# A minibinder against a CBS domain-containing protein from Synergistales

Target sequence: MDIVAQDLMQKDLTVLLKDDLVIDAVKMFYIHKVTGVPVIEGDWHLVGFISESDILKATLPTYLEAITSSAFLSKEGELIFFDKIHDIGLKRVEEFMTKEVIYVDPTTSLISVVDLMMRKRVKRLPVVENGRFVGMIDRCAFCEFLMERGVLSE

Starting binder, 74 residues: PIYMPRSLARLILAELERNGGLSPQSQVVARAGVAQHEAARRADPGRPLSPEEQEIAEMLARFKAYFEEEERRQ

Co-folded model of the target and the binder:
Amino acid sequence: MDIVAQDLMQKDLTVLLKDDLVIDAVKMFYIHKVTGVPVIEGDWHLVGFISESDILKATLPTYLEAITSSAFLSKEGELIFFDKIHDIGLKRVEEFMTKEVIYVDPTTSLISVVDLMMRKRVKRLPVVENGRFVGMIDRCAFCEFLMERGVLSE
Amino acid sequence: PIYMPRSLARLILAELERNGGLSPQSQVVARAGVAQHEAARRADPGRPLSPEEQEIAEMLARFKAYFEEEERRQ
Repeated sequence: MDIVAQDLMQKDLTVLLKDDLVIDAVKMFYIHKVTGVPVIEGDWHLVGFISESDILKATLPTYLEAITSSAFLSKEGELIFFDKIHDIGLKRVEEFMTKEVIYVDPTTSLISVVDLMMRKRVKRLPVVENGRFVGMIDRCAFCEFLMERGVLSE
Repeated sequence: PIYMPRSLARLILAELERNGGLSPQSQVVARAGVAQHEAARRADPGRPLSPEEQEIAEMLARFKAYFEEEERRQ
């Protein structure tokens, strides 16, 4: 098969800039119903990826402290946790993003894309050409590709 | 709500002003932003826009004008 990443990718280029706030990332997750967003700078240069997991990890010490002290059983504990979330929300995406982003180029074969997504357990795979973000492959992209080509359609 | 962050809209607008045109990625995003904004306004035309949303809407109008000019040349 001559199917490559360019054939699988969607050009829904939902992204953040590295100087955006974490609250902007949370808003993007909610609005676009995604769990992670690529982070760019300049002329579409991919510099990171920020996910709900990155944000959760940033709040984890406060959450664990609250649980072990039974703080969530009180209004005071809830307020401390939400104050921490608020403070994190005002920080820059660059501070919390994953900088070693797993990506492919547009010519990467279908089999290599599937293998990489399975081995690295990624749900969304950026496609990068000459350092620039050009598209996104979601884990269901193979099935969607087959439907669009009429292979699996009625 | 508008799907395009204000920072991204500003980046794309700066590109348009600097270069007189948009890269392929910027065109895709700007077209999507214009379409999403117009759909959202049709769905709830009476909702007032926040100052941030208004700024984004003005930049989207600049992108729409650019795309309309490009269509006229073709």

The site combined a target loop running from Lys11 to Asp20, a helix bearing Asp24, Lys27, Met28, Ile31 and His32, and the strand residues Trp44, Phe133 and Val134. The binder's N-terminal loop lay against the target helix, while its first two helices covered the target loop and Trp44.

No binding was measured; all structures and outcomes described here were computed predictions. Each design was made by mutating the best binder so far, called the baseline.

## The N-terminal loop and the two contact helices

Design 1 introduced Ile2Phe/Leu8Val/Val28Tyr and was predicted to bind better. In helix 2, the larger Tyr28 kept the contact with target Lys11 and added a hydrogen bond to its backbone, though it left target Leu13. In helix 1, the shorter Val8 retained target Val15 but gave up target Trp44, which binder Ile12 now touched. Binder position 2 still only grazed target Ile31, and binder Tyr3 gained a hydrogen bond to target Asp24. All three mutations were carried forward, their separate effects unknown.

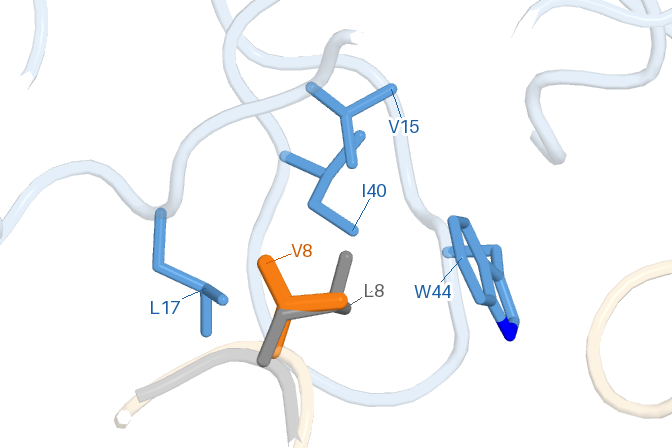
Leu8Val, with the old side chain gray, the new one orange, and target Val15, Leu17, Ile40 and Trp44 blue. These views use one predicted model apiece and draw its polar contacts as dashes; the description keeps to bonds found in a majority of the models.

Design 2, the Tyr3His/Val8Thr variant, was a far weaker predicted binder than the baseline. It could not be placed reliably on the target. Binder Tyr3 had lain across target Asp24, Lys27, Met28 and Ile31, and binder Val8 against target Val15. A smaller ring and an added hydroxyl may have suited these largely nonpolar contacts poorly.

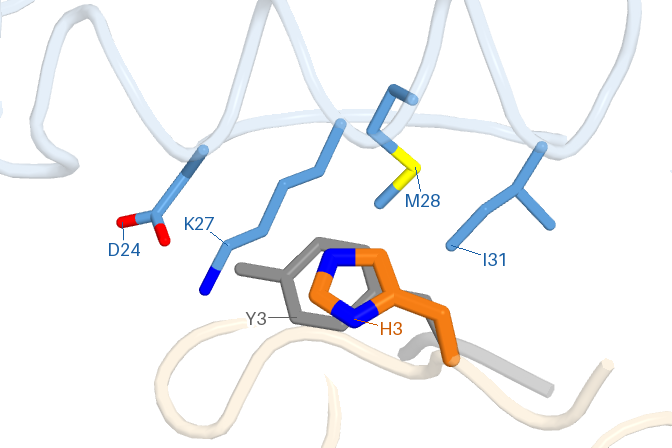
Tyr3His beside target Asp24, Lys27, Met28 and Ile31.

With Ser7Lys/Leu11Phe/Tyr28Pro, design 3 was modelled as binding far more loosely. Its position was uncertain, leaving only the old contacts as clues. Binder Ser7 had hydrogen-bonded to target Asp20, and binder Leu11 had rested on target Gly42 and Trp44. Proline could not reproduce the tyrosine's bond to target Lys11 and might also have distorted helix 2.

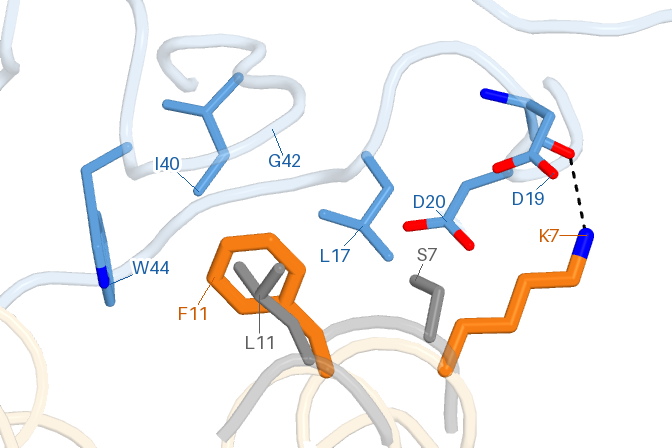
Leu11Phe and Ser7Lys near target Leu17, Asp20, Gly42 and Trp44.

Tyr3Glu/Tyr28Trp/Val29Ile, in design 4, was expected to lower affinity sharply. No dependable complex emerged. Glutamate would have brought negative charge near target Asp24, while the other mutations added bulk beside target Lys11, Leu13 and Trp44. Either repulsion or crowding could have contributed.

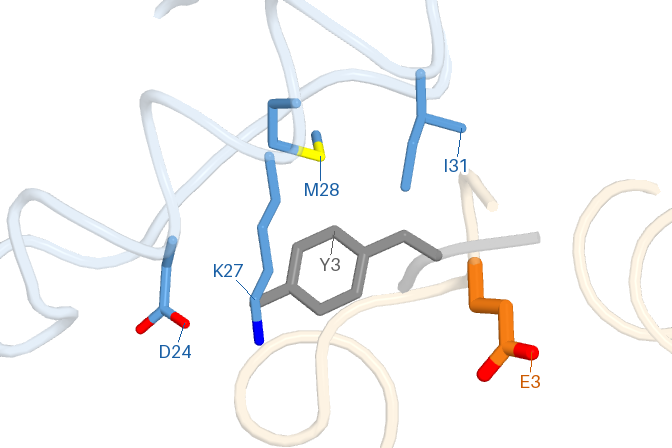
Tyr3Glu, overlaid on the earlier design's pose, with target Asp24, Lys27, Met28 and Ile31.

## Helix 2 and the target's strands

Given Tyr3Trp/Gln25Leu, design 5 was predicted to bind far worse. Binder Trp3 touched target Ile31 and His32 and kept the backbone hydrogen bond to the latter, but lost the tyrosine's contacts with target Asp24, Lys27 and Met28. Binder Leu25 held target Trp44 without reaching Val134 as glutamine had. The thinner packing at both sites was a plausible cause.

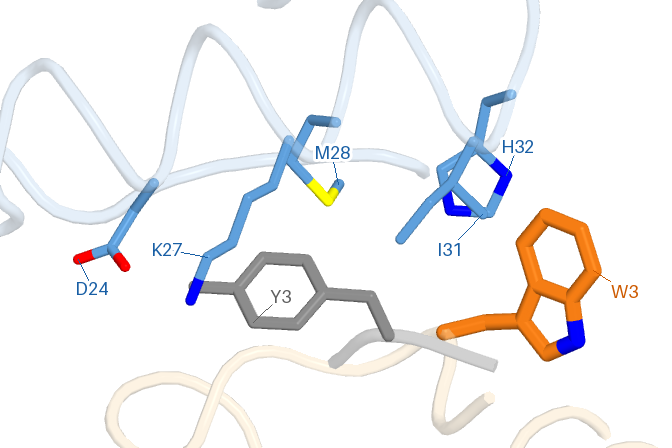
Tyr3Trp alongside target Asp24, Lys27, Met28, Ile31 and His32.

Design 6, carrying Gln25Lys/Ala32Ser/Gln36Asp, was computed to be a much weaker binder. Its placement was unresolved. Lysine would have put a charge by target Trp44 and Val134, serine a hydroxyl by target Leu13, and aspartate an acid where glutamine had skimmed target Leu13 and His32. The helix face may have become too polar.

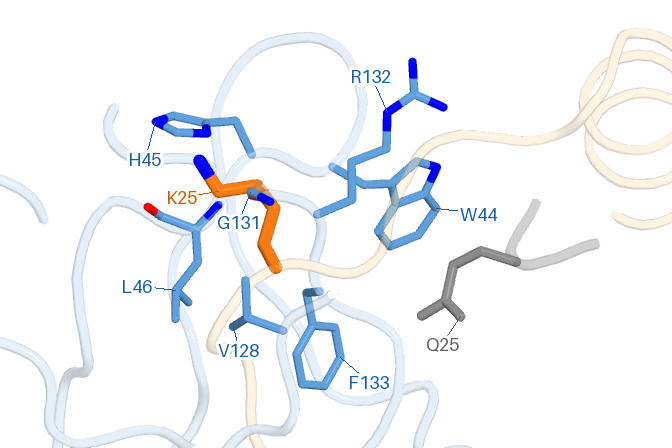
Gln25Lys, superimposed on the earlier design's pose, near target Trp44, Arg132 and Phe133.

Once Ser7Val/Gln25Trp was introduced in design 7, predicted binding became far looser. There was no trustworthy bound arrangement to inspect. Valine lacked the hydroxyl that had bonded to target Asp20, and tryptophan may have been difficult to fit beside target Trp44.

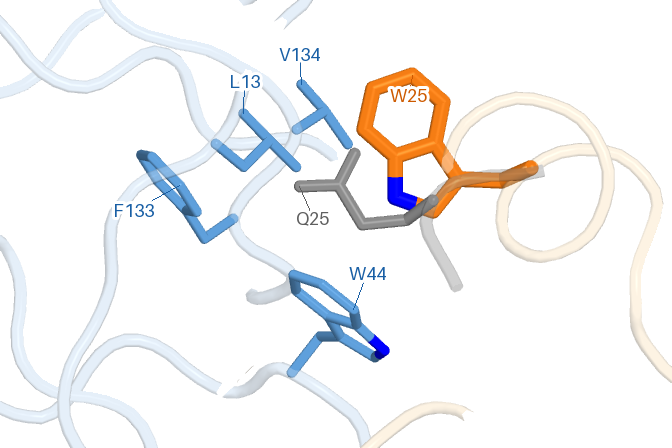
Gln25Trp with target Leu13, Trp44, Phe133 and Val134.

In design 8, Pro1His/Gln25Phe/Tyr28His was expected to reduce affinity. Binder position 1 still only brushed target Ile31, and Phe25 added target Phe133 to the existing contacts with Trp44 and Val134. Binder His28 stayed against target Lys11 but lacked the hydrogen bond to its backbone, a loss that may have outweighed the added packing.

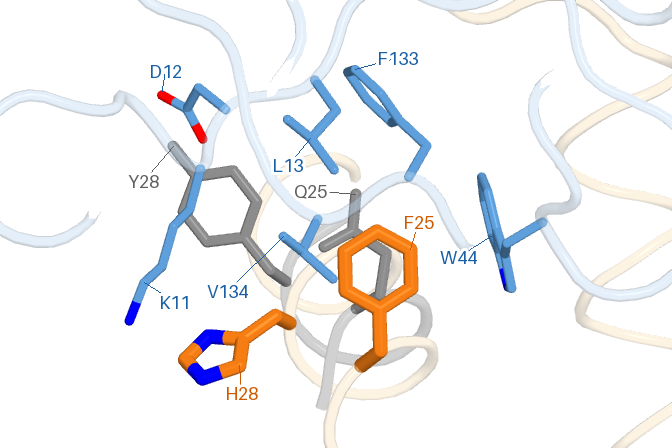
Gln25Phe and Tyr28His among target Lys11, Leu13, Trp44, Phe133 and Val134.

Design 9 received Tyr3Phe/Glu15Leu/Gln25Leu and was predicted to bind much worse. No well-defined complex resulted, even though replacing binder Glu15 removed a like charge near target Asp43. Phenylalanine lacked the hydroxyl that had bonded to target Asp24, but Gln25Leu was shared with design 5, so the cause remained ambiguous.

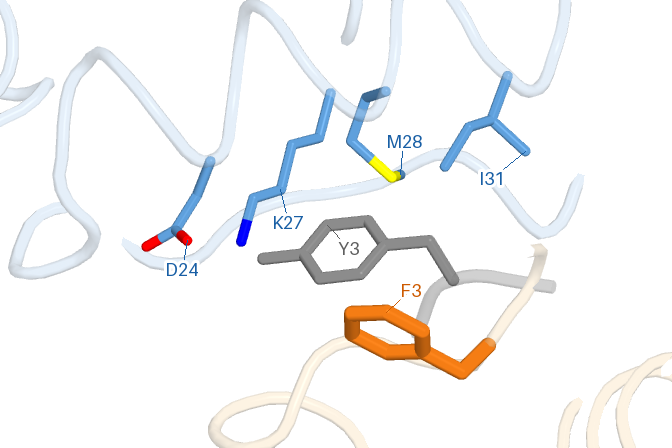
Tyr3Phe, laid over the earlier design's pose, with target Asp24, Lys27, Met28 and Ile31.

The Leu11Phe/Gln25Met variant, design 10, was about equal to the baseline in predicted binding. Both side chains kept their predecessors' contacts, with Phe11 also reaching target Leu17 and Ile40, and Met25 reaching target Lys11 and Phe133. The broader packing brought no evident gain, and neither mutation was kept.

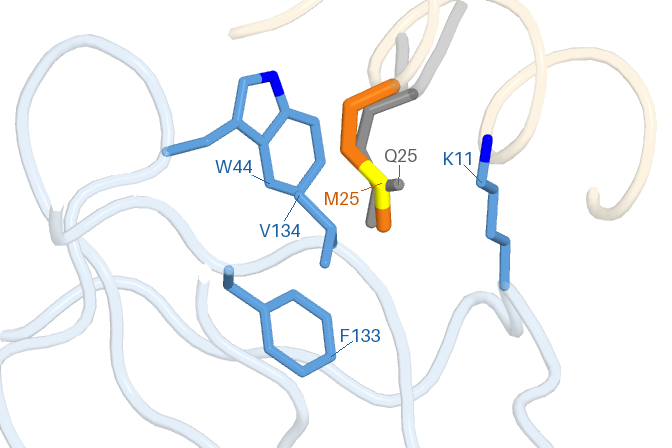
Gln25Met beside target Lys11, Trp44, Phe133 and Val134.

## The hydrophobic centre and its flanks

With Tyr3Pro/Ala32Glu in place, design 11 was modelled as binding much as before. Neither new residue touched the target consistently, and binder Ile12 left target Trp44. However, binder Leu11 gained target Leu17, and binder Gln25 and Tyr28 gained target Leu13. This repacking may have compensated for the missing tyrosine. The baseline was unchanged.

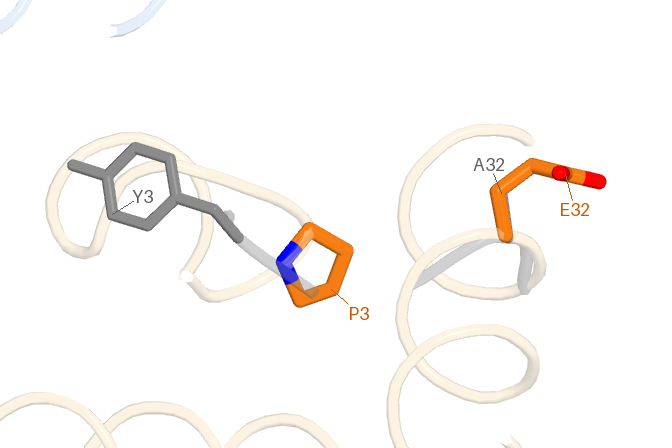
Tyr3Pro and Ala32Glu, with the old binder overlaid on the new pose and no target residue near enough to draw.

Val8Leu/Tyr28Glu, in design 12, was expected to lower affinity greatly. The binder had no reliable placement. Leucine restored the starting residue beside target Val15, while glutamate replaced the ring lying on target Lys11. An opposite charge near that lysine was apparently insufficient to offset the changes in packing.

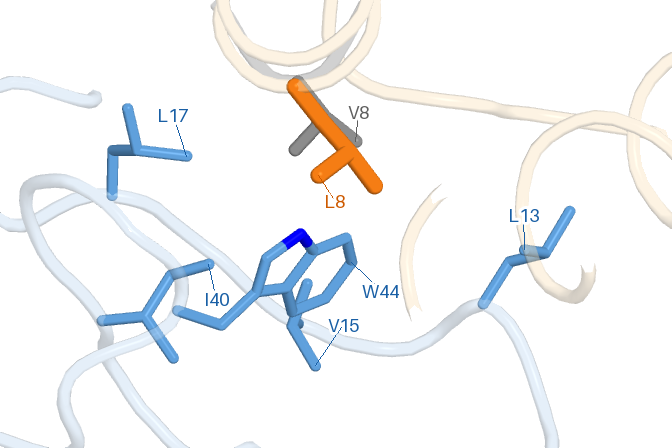
Val8Leu among target Leu13, Val15, Leu17, Ile40 and Trp44.

Given Ile12Leu/Gln25His, design 13 was predicted to bind worse. Both positions still touched target Trp44, and histidine kept target Val134 while adding a hydrogen bond to the backbone of target Phe133. These local contacts did not explain the decline, although binder Val8 did separate from target Val15.

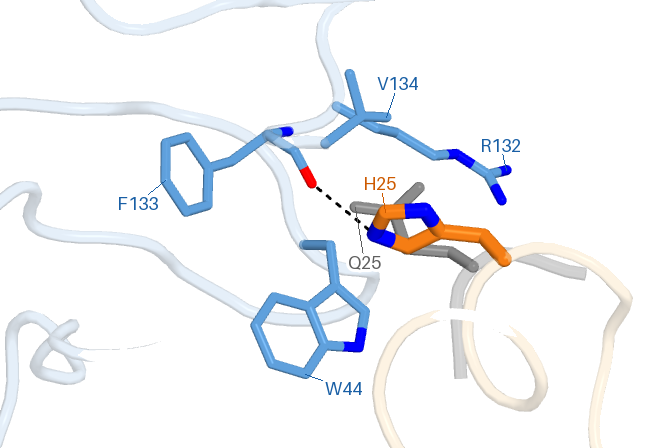
Gln25His, with the old binder overlaid on the new pose, near target Trp44, Arg132, Phe133 and Val134.

Design 14, the Ser26Ala/Gln36Arg variant, was a stronger predicted binder than the baseline. Where glutamine had scarcely reached the target, the long, positive Arg36 formed a salt bridge with target Asp12 and both packed against and hydrogen-bonded to target His32. Binder Ala26 exchanged serine's hydrogen bond to target Trp44 for nonpolar contact, and binder Glu15 became that tryptophan's hydrogen-bond partner. Either change could have helped, and both entered the baseline.

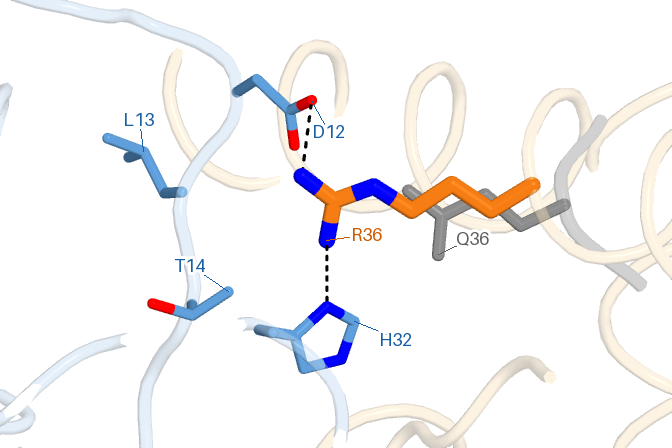
Gln36Arg beside target Asp12, Leu13, Thr14 and His32.

After Val29Ile/Ala32Gly, design 15 was modelled as binding more loosely than this new baseline. Binder Ile29 added target Val15 to valine's contacts with Leu13 and Trp44, but Gly32 hardly reached target Asp12, on which alanine had rested. The missing methyl group and glycine's low helix propensity were possible causes.

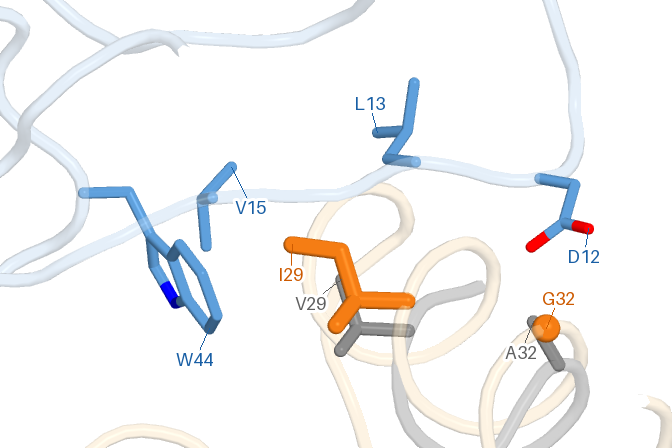
Val29Ile and Ala32Gly with target Asp12, Leu13, Val15 and Trp44.

## The binder's N-terminus and the start of helix 2

Tyr3Leu/Pro5Arg, in design 16, was expected to cut affinity severely. Binder Arg5 kept proline's contact with target Met28 and formed salt bridges with target Asp20 and Asp24, but Leu3 made no lasting contact. Binder Val8 also lost target Val15, and binder Glu15 and Ala26 lost target Trp44. The new charge pairs seemed a poor exchange for these losses.

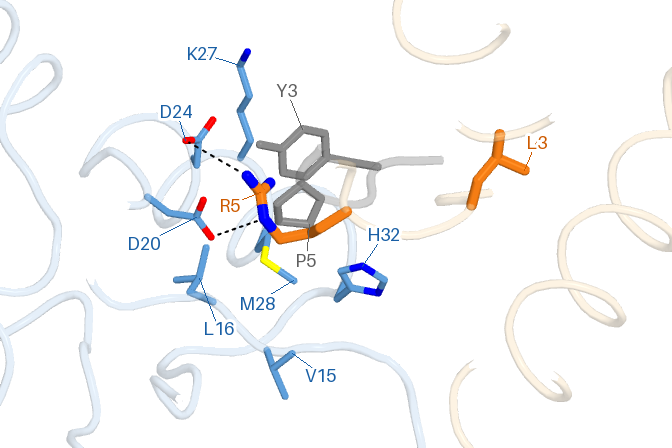
Pro5Arg and Tyr3Leu near target Leu16, Asp20, Asp24, Lys27 and Met28.

Design 17 received Ala26Ser/Tyr28Ala and was predicted to bind far worse. Binder Ser26 recovered its hydrogen bond to target Trp44 as binder Glu15 lost its own, and the small Ala28 only grazed target Lys11. A new salt bridge from binder Glu52 to target Lys27 apparently did not compensate.

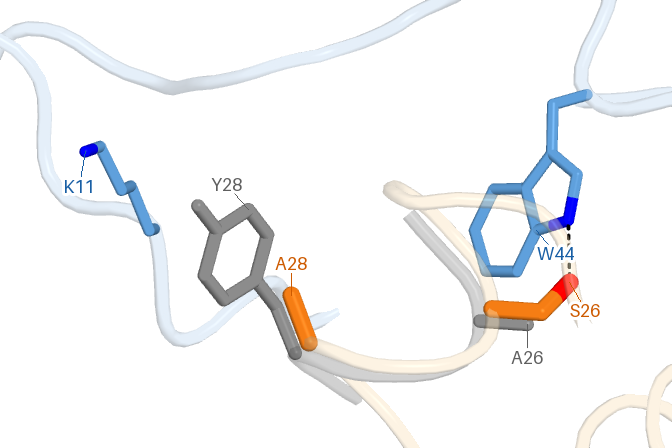
Tyr28Ala and Ala26Ser with target Lys11 and Trp44.

The Pro1Gln/Gln25Pro variant, design 18, was computed to be a stronger binder than the baseline. Binder Gln1 settled against target Ile31, which proline had only brushed. Binder Pro25 kept target Trp44 but gave up target Val134 and the hydrogen bond to the Phe133 backbone, while binder Val29 gained target Val15. Proline is often tolerated early in a helix and may have steadied this one, though its effect was not isolated. Both mutations were kept.

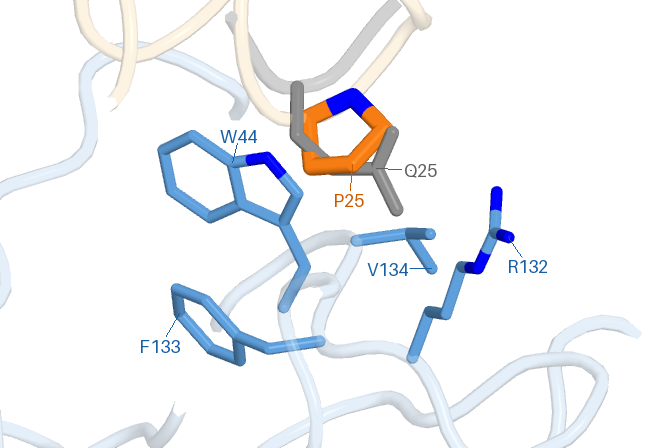
Gln25Pro beside target Trp44, Arg132, Phe133 and Val134.

## The whole interface

Design 18 was the best overall, with far better predicted binding than the starting binder. It carried Pro1Gln/Ile2Phe/Leu8Val/Gln25Pro/Ser26Ala/Val28Tyr/Gln36Arg.

Final sequence: QFYMPRSVARLILAELERNGGLSPPAQYVARAGVARHEAARRADPGRPLSPEEQEIAEMLARFKAYFEEEERRQ

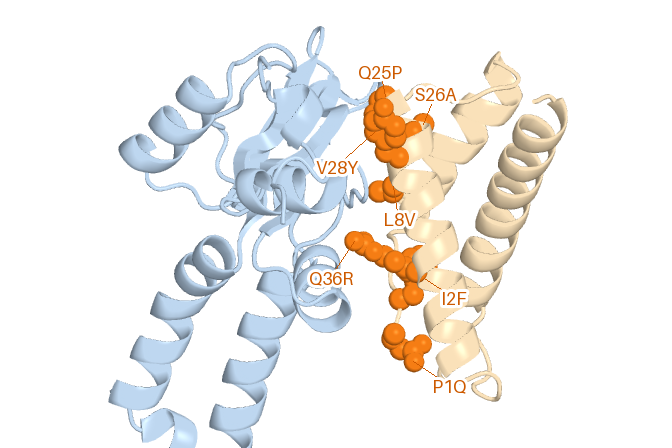
The final complex, with the target pale blue, the binder pale orange, and side chains that differ from the start as orange spheres.

The predictions favored a compact nonpolar surface around target Trp44, supplied by binder Leu11, Ile12, Pro25, Ala26 and Val29, with Glu15 as a hydrogen-bond acceptor. Along the target loop, they favored binder Val8 against Val15, the Ser7 hydroxyl by Asp20, the Tyr28 ring on Lys11, and a small Ala32 and positive Arg36 beside Asp12. Binder Tyr3 covered the target helix and bonded to its Asp24, with binder Gln1 alongside, although one design with proline at position 3 held its ground.

The predictions disfavored designs that replaced binder Tyr28 or Ser7, changed Val8, enlarged Val29, or put leucine, lysine or an aromatic ring at position 25. Because mutations always came in groups, these preferences remained inferences. Extra packing or salt bridges generally brought no predicted benefit when the hold on target Lys11, Val15 or Trp44 was loosened.